Researcher: The target is ADP-ribosylation factor from Euplotes crassus: MGVFVSIWDKLFGEEDKNFKILILGLDQAGKTTILEKIQGKMDGEPVPTIGYNHQKVRMRNVSLDAWDLSGQERMRKIWKHYFVDTGGIIFVIDCTDFDRIEIAKDELNYLLAEPELMNIPILILANKQDIPEAMGVSQLRKNLGVVEEEHKRRIKIQESSAIQDEGLDAGFEWLVKILTNEEDDE

The starting nanobody, numbered sequentially like the target, is: QVQLVESGGGLVQAGDSLRLSCAASGLTFSKYAMGWFRQAPGREREFVASIYGDGSSLYGTDSVKGRFAISRDNAKNTMYLQMNSLKPEDTAVYYCAATPDKVGYRNKVYWGQGTQVTVSS

Predicted complex (target, then binder):
Amino acid sequence: MGVFVSIWDKLFGEEDKNFKILILGLDQAGKTTILEKIQGKMDGEPVPTIGYNHQKVRMRNVSLDAWDLSGQERMRKIWKHYFVDTGGIIFVIDCTDFDRIEIAKDELNYLLAEPELMNIPILILANKQDIPEAMGVSQLRKNLGVVEEEHKRRIKIQESSAIQDEGLDAGFEWLVKILTNEEDDE
Amino acid sequence: QVQLVESGGGLVQAGDSLRLSCAASGLTFSKYAMGWFRQAPGREREFVASIYGDGSSLYGTDSVKGRFAISRDNAKNTMYLQMNSLKPEDTAVYYCAATPDKVGYRNKVYWGQGTQVTVSS
């Protein structure tokens, strides 16, 4: 029986680099479940740190830092300190949370407007697709506006159900390939 | 000594077109992602468009999409922003920005000095 190497373990092979990945979204979007799924897919010992509105886990040269976004402008200034040395972003949207989709859009647009993040890939997880009433990806694209088309190297919108571990691997594969520069092999 | 020099701004009437240029020196242009940002008086700087080494592009708000087109000419080390159907709301200083086109890395952002675009009604 062979050992299956997860797509996340490719980051461990880049020993000269440190990968910081932010997991962002409103509260209850599924960020904690996604963080747990990533940890379960990596061959390493997690070192967790838990705060009031954020959760950080480090494994070897990979750091995962999950933050609850609030939409308030002064809280955005606090978040800017956590963009330093960020290599990638996972932006989680609860597709059943119709009441707050505009707030999620505003936070995403704020990230896109940051010059220091201009070349940082953003994986948008259209989450909770196990629920029949969830907004589908086609309608989500229309609501997000600024991300009308997926950009090969900057933005990917991926349907997911974190609880059922569905769609996550496809999204993670895109992100890891970008972080390890495999996309440029054509 | 990276330098970015914007040109092509000016005073125009609503409905007119302008083409901005950003000439780059001191860098290997094809290895840089390039972007346009703008700032109106009393407002925060906002993202207009970016273009990457593979020629792909990303645009900012819905209000600029469809009216503006970003392009690059790697042989001339120049990025362009074609602005059509200009509105008074497009009045701002437009800045060119460049960062190494190495995805997943924090990179220094180089800025130009800006070029003024003024659209009268």

Modeller: Every structure and effect described here is a computed prediction, not a measurement.

Researcher: The first mutant changes the binder's CDR3 loop: Ala97 to Glu, Asp101 to Ser and Tyr105 to Phe. Asp101 forms a salt bridge with the target's Arg153, while the others make only glancing contacts. What does this do to binding?

Modeller: It greatly weakens predicted binding, leaving no reliable pose. Losing the salt bridge may contribute, but the three effects can't be separated. The starting design remains the template.

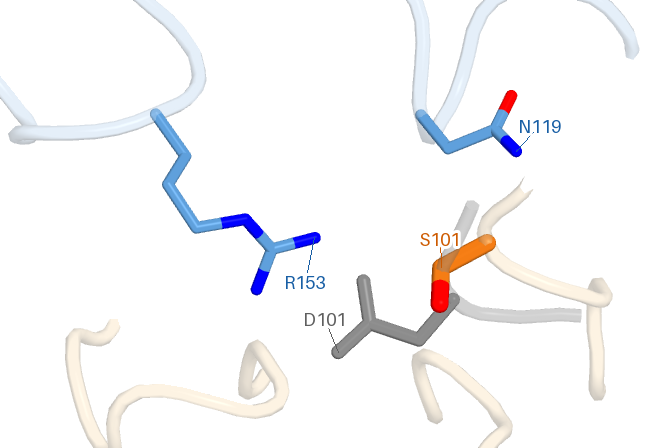
Asp101 to Ser, overlaid on the earlier pose near Asn119 and Arg153, with the old side chain gray, the new one orange and target residues blue. Throughout, dashed lines are the polar contacts of just the one model drawn; some don't hold up in repeat predictions, and the text doesn't count them.

Researcher: Take Tyr52 to Glu, Ser57 to Phe and Leu58 to Ile in CDR2, plus Pro100 to Glu in CDR3. Tyr52 hydrogen-bonds to the target's Arg154 and Met118 backbone, Ser57 grazes His151, Leu58 contacts Ile155, and Pro100's backbone bonds to Asn119. Is this likely to strengthen binding?

Modeller: No, it probably weakens it severely, and no dependable complex emerges. Replacing two ring-shaped contact residues with flexible, charged ones may be costly.

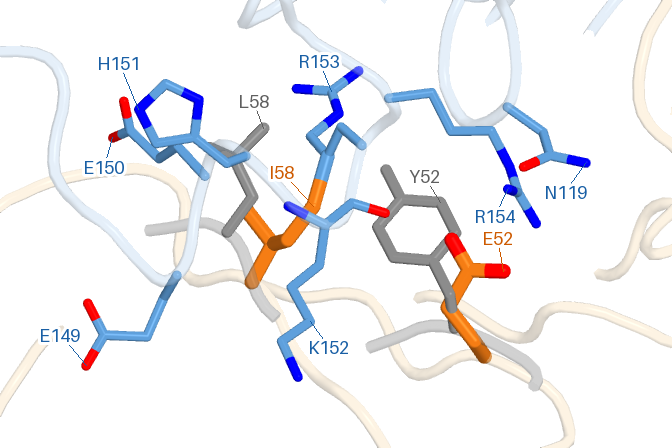
Leu58 to Ile and Tyr52 to Glu, near the target's Asn119, His151 and Arg154.

Researcher: In CDR3, Arg106 rests against the target's Val84. Were the binder to carry Arg106 to Pro, how would it fare?

Modeller: Likely better than the template, which it replaces. Proline makes no lasting target contact, though the binder's Tyr52 gains packing against the target's Arg154. Proline restricts the backbone, so it may steady the loop in a useful shape.

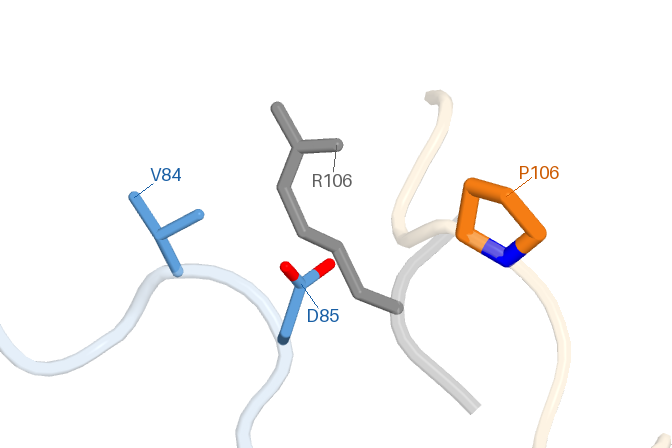
Arg106 to Pro, near the target's Val84 and Asp85.

Researcher: What do Ser56 to Arg, Leu58 to Phe, Tyr59 to Ile and Asn107 to Arg do together? Leu58 lies against the target's His151 and Ile155; the rest only skim the surface.

Modeller: Predicted binding falls sharply, with no trustworthy pose. Added bulk could crowd CDR2, and Arg56 might be repelled by the target's Lys152, but neither effect is isolated.

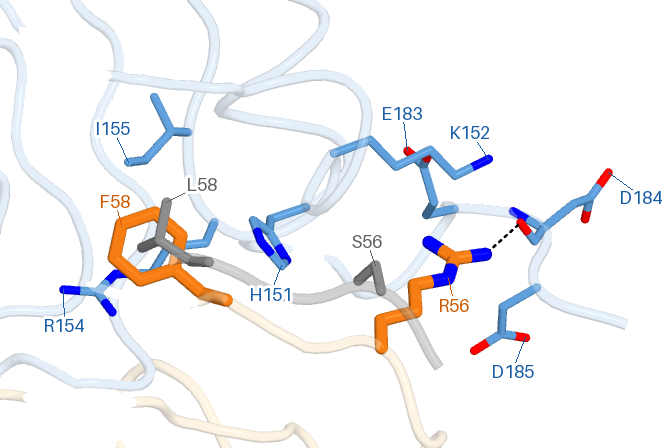
Leu58 to Phe and Ser56 to Arg, near the target's His151, Lys152 and Ile155.

Researcher: Ala97, at the base of CDR3, just reaches the target's Met118. Is Ala97 to Met likely to strengthen binding?

Modeller: No, it probably weakens it. Methionine does pack against the target's Met118, so the contacts don't explain the loss. Perhaps only a small residue fits comfortably here.

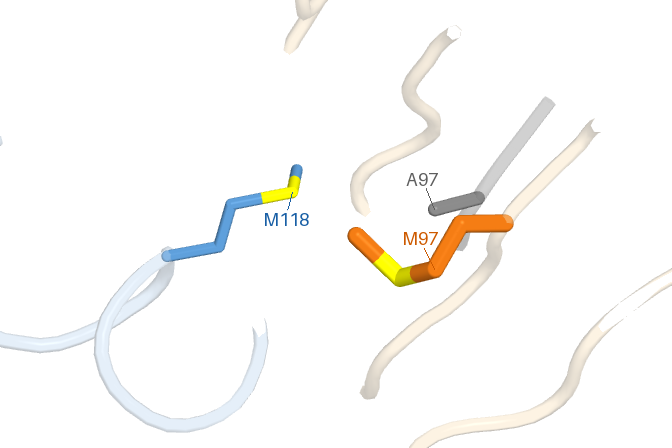
Ala97 to Met, beside the target's Met118.

Researcher: Ser56 brushes the target's Lys152. How would a binder with Ser56 to Glu fare?

Modeller: Likely worse than the template. Glutamate lies against the target's His151 and Lys152 without forming a salt bridge, and the binder's Thr99 loses contact with the target's Asn119. The longer side chain may shift how the loops sit.

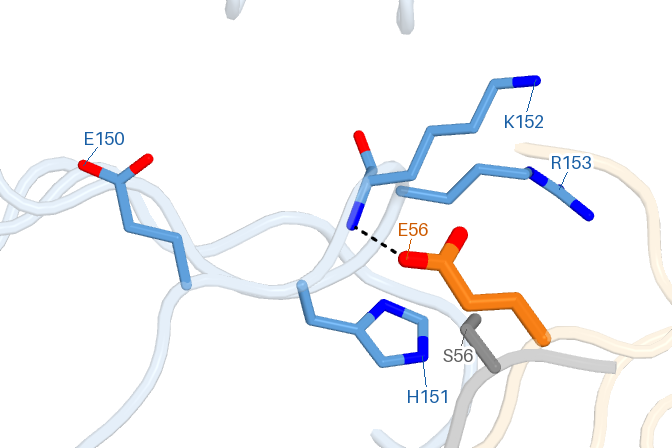
Ser56 to Glu, near the target's His151 and Lys152.

Researcher: What about Tyr52 to Phe, Ser56 to Ile and Leu58 to Met? Tyr52 bonds to the target's Met118 backbone and contacts Arg154, Ser56 grazes Lys152, and Leu58 meets His151 and Ile155.

Modeller: That weakens predicted binding. Phe52 keeps the contact with the target's Arg154 but lacks the hydroxyl for the hydrogen bond. Ile56 makes only slight contacts, and Met58 turns to the target's Leu112. Any of these could contribute.

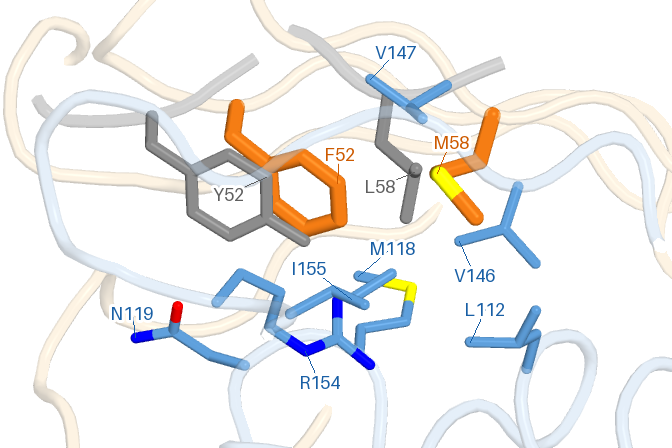
Tyr52 to Phe and Leu58 to Met, near the target's Leu112, Met118 and Arg154.

Researcher: Consider Tyr52 to Leu, Ser57 to Asp, Lys102 to Arg and Val103 to Ile. Tyr52 has those same partners, Ser57 skims the target's His151, Lys102's backbone bonds to Asn119, and Val103 contacts Gly87 and Pro121. Is stronger binding likely?

Modeller: No, it is probably neutral, so the template stays. Leu52 meets the target's Asn119 and Arg153, and Ile103 its Gly87 and Leu179. Both hydrogen bonds go, but the binder's Asp54 gains a salt bridge with the target's Arg153, which may compensate.

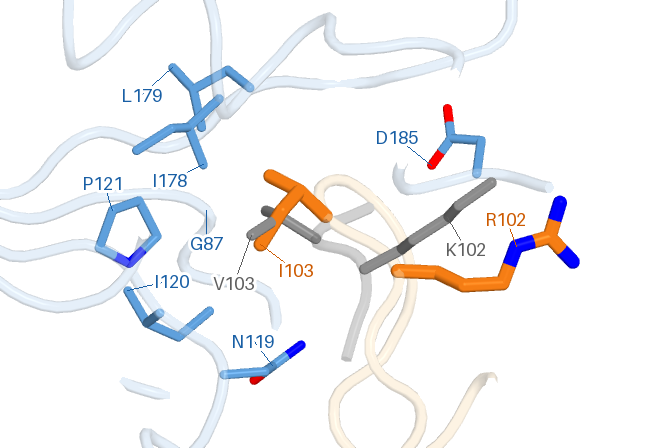
Val103 to Ile and Lys102 to Arg, near the target's Gly87, Asn119 and Leu179.

Researcher: How would Ser56 to Asp, Tyr59 to Leu, Lys102 to Asn and Val109 to Ser fare? Ser56 and Tyr59 lightly touch the target's Lys152 and Gly145, Lys102 has its backbone bond, and CDR3's Val109 sits against the target's Pro115 and Glu116.

Modeller: Likely better, and all four enter the template. Asp56 contacts the target's His151, Leu59 has no steady partner, and Asn102 and Ser109 keep their predecessors' contacts. In the binder's framework, Glu44 gains a salt bridge to the target's Arg76, while Arg45 bonds to its Glu114 and Ala113 backbone. Some packing is lost elsewhere, suggesting the nanobody settles differently.

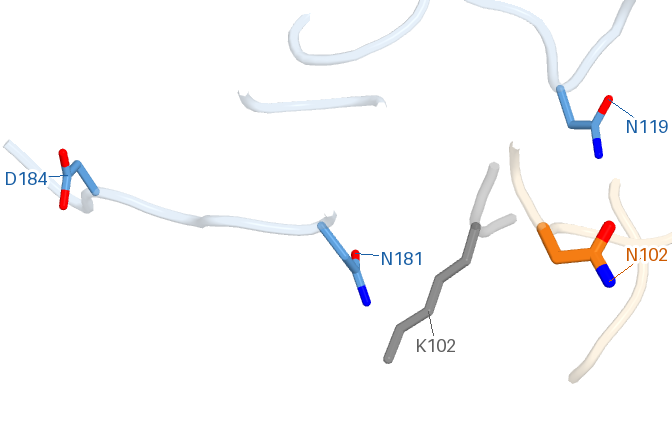
Lys102 to Asn, with the target's Asn119, Asn181 and Asp184.

Researcher: Ser109 now lies against the target's Pro115 and Glu116. What does Ser109 to Val do alone?

Modeller: It greatly weakens predicted binding. Valine only grazes those residues, and the framework loses its salt bridge to the target's Arg76 and hydrogen bond to Ala113, despite new packing elsewhere. Small, polar serine seems to let the framework seat closely in this template.

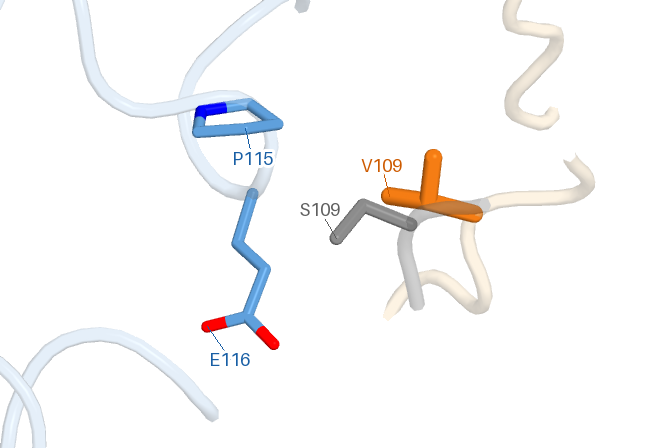
Ser109 to Val, beside the target's Pro115 and Glu116.

Researcher: Are Ala33 to Asn in CDR1, Asp56 to Ile and Ser109 to Phe likely to help? Ala33 brushes the target's Met118, Asp56 contacts His151, and Ser109 meets Pro115 and Glu116.

Modeller: No, binding is probably much weaker, and the pose is uncertain. That fits limited room at binder position 109, though the other changes may also hurt.

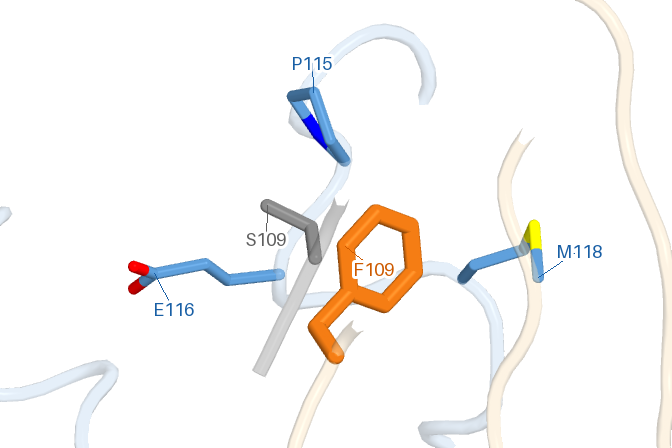
Ser109 to Phe, near the target's Pro115, Glu116 and Met118.

Researcher: Suppose the binder carries Asp56 to Ala, Leu59 to Tyr and Ser109 to Val. Asp56 and Ser109 have the contacts just described, and Leu59 has no stable ones. How does it compare?

Modeller: Likely far worse. Ala56 and Val109 keep those contacts and Tyr59 grazes the target's Glu150, but the binder's Asp101 loses its salt bridge to the target's Arg153. Valine is the natural suspect, given its effect alone.

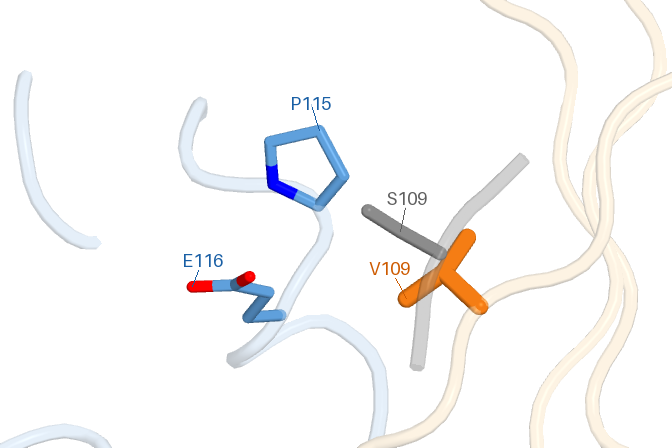
Ser109 to Val in this triple mutant, beside the target's Pro115 and Glu116.

Researcher: What do Met34 to Gly, Leu58 to Gly and Asn107 to Asp do? Leu58 covers the target's His151, Arg154 and Ile155, while Met34 and Asn107 skim Met118 and Glu116, respectively.

Modeller: Predicted binding drops steeply, and no convincing pose remains. Glycines remove packing and loosen the backbone, and Asp107 could repel the target's Glu116. The blame can't be apportioned.

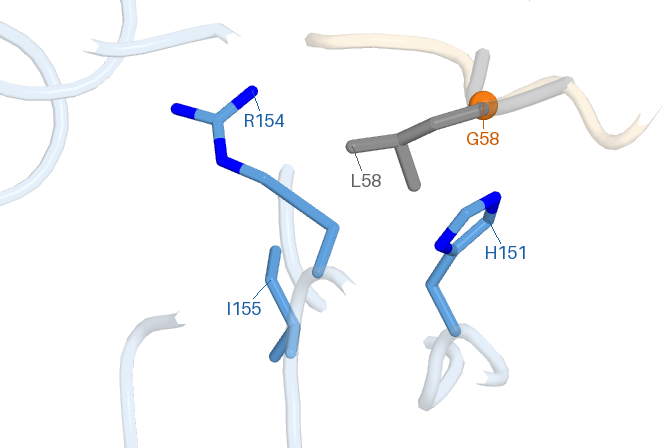
Leu58 to Gly, overlaid on the earlier pose beside the target's His151, Arg154 and Ile155.

Researcher: Are Ser57 to Thr, Asn102 to Lys and Tyr105 to Pro likely to strengthen binding? The backbones of Ser57 and Asn102 bond to the target's His151 and Asn119, and Tyr105 grazes Lys17.

Modeller: Yes, likely, and this becomes the template. Thr57 only brushes the target's His151, Lys102 keeps the backbone bond, and Pro105 meets the target's Asp85. The binder's Asn107 now packs against the target's Val84 and bonds to the backbones of Phe83 and Thr86. Adjacent prolines may hold CDR3 in place, though Pro105 isn't tested alone.

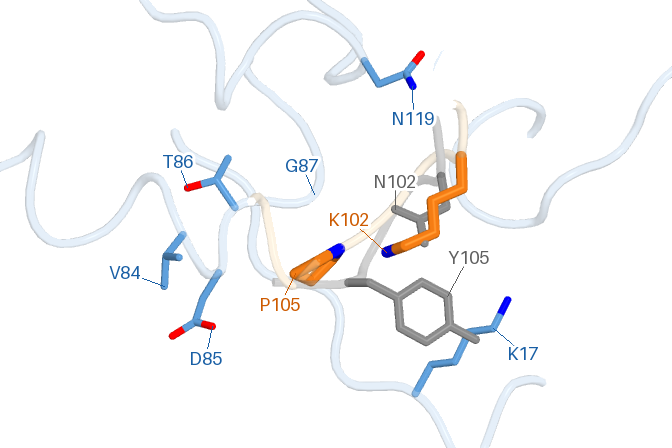
Tyr105 to Pro and Asn102 to Lys, near the target's Val84, Asp85 and Asn119.

Researcher: Leu58 rests on the target's His151 and Arg154. How would Leu58 to Asn fare?

Modeller: Likely worse. Asparagine keeps only the His151 contact, and the binder's Tyr52 loses its hold on the target's Met118 and His151. Leucine's nonpolar shape may support that neighbouring ring.

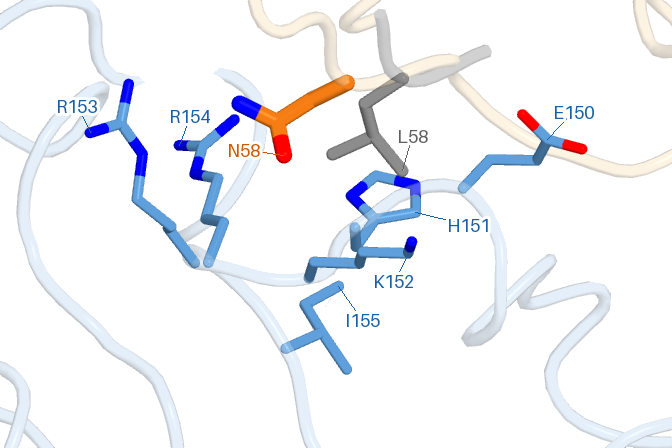
Leu58 to Asn, near the target's His151 and Arg154.

Researcher: Tyr52 bonds to the target's Met118 backbone and packs against Asn119 and His151. What does Tyr52 to Asn do?

Modeller: It weakens predicted binding. Asparagine just reaches the target's Asn119, and the binder's Val103 loses contact with the target's Ile178. The short, polar side chain probably can't supply the packing that tyrosine, or leucine earlier, provides.

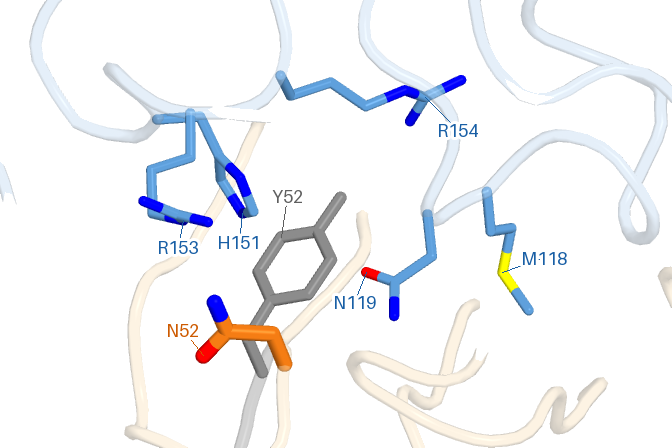
Tyr52 to Asn, near the target's Met118, Asn119 and His151.

Researcher: CDR3's Thr99 contacts the target's Met118. Is Thr99 to Tyr likely to strengthen binding?

Modeller: No, it probably weakens it. The ring reaches the target's Pro115 as well as Met118, but surrounding contacts rearrange, and the binder's Tyr52 loses its hydrogen bond. The extra bulk seems to displace its neighbours.

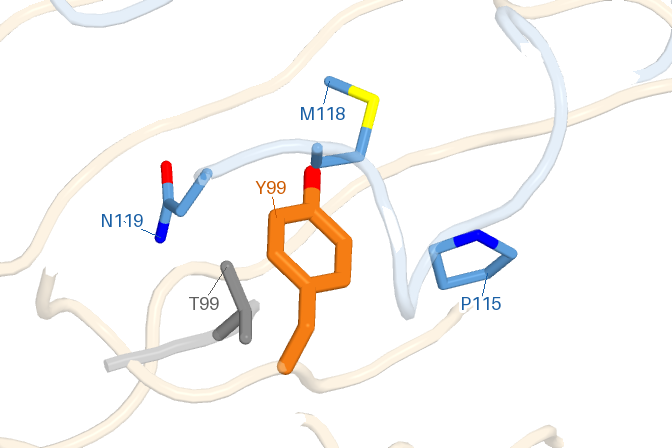
Thr99 to Tyr, near the target's Pro115, Met118 and Asn119.

Researcher: Val103 sits against the target's Ile178. How would Val103 to Leu compare?

Modeller: Likely on par, so the template stays. Leucine leaves the target's Ile178 and only brushes Asn119, suggesting that this packing contributes little.

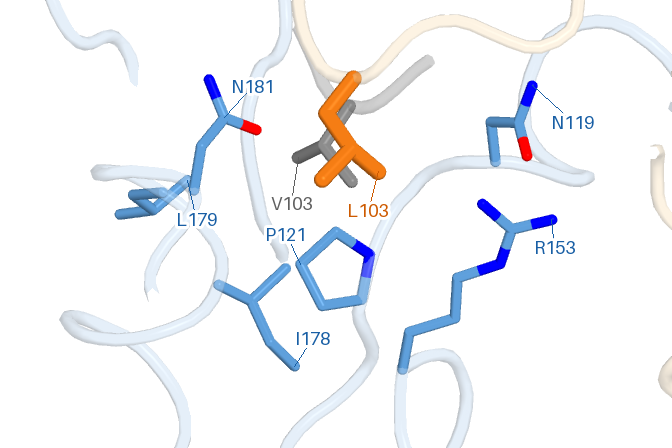
Val103 to Leu, near the target's Asn119 and Ile178.

Researcher: Which design is best overall?

Modeller: The current template, carrying Ser56 to Asp, Ser57 to Thr, Tyr59 to Leu, Tyr105 to Pro, Arg106 to Pro and Val109 to Ser. It is predicted to bind far better than the start, with a confidently modelled interface: QVQLVESGGGLVQAGDSLRLSCAASGLTFSKYAMGWFRQAPGREREFVASIYGDGDTLLGTDSVKGRFAISRDNAKNTMYLQMNSLKPEDTAVYYCAATPDKVGPPNKSYWGQGTQVTVSS

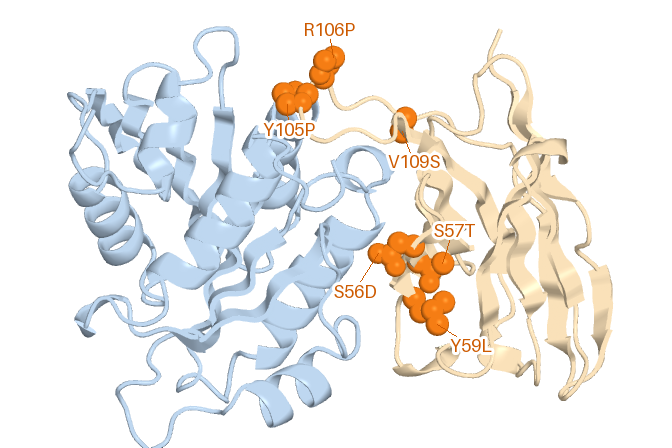
The final complex, with the target pale blue, the binder pale orange and side chains that differ from the start as orange spheres.

Researcher: What does this target want from a binder?

Modeller: The predictions favor covering the target's Pro115 and Met118 with the binder's aromatic Phe37 and Trp111 and its small Ala97, Thr99 and Ser109. In CDR2, they favor Tyr52, for packing and a hydrogen bond, and nonpolar Leu58. In CDR3, they favor prolines at 105 and 106, Asn107 bonding to the target's backbone around Val84, and backbone bonds from 100 and 102 to the target's Asn119. The binder's Glu44, Arg45, Asp54 and Asp101 complement the target's Arg76, Glu114, Lys152 and Arg153, respectively.

Binder position 103 appears tolerant of similar nonpolar residues. The predictions argue against bulk at 97 or 99, asparagine at 52 or 58, glutamate at 56, and valine at 109 in this template.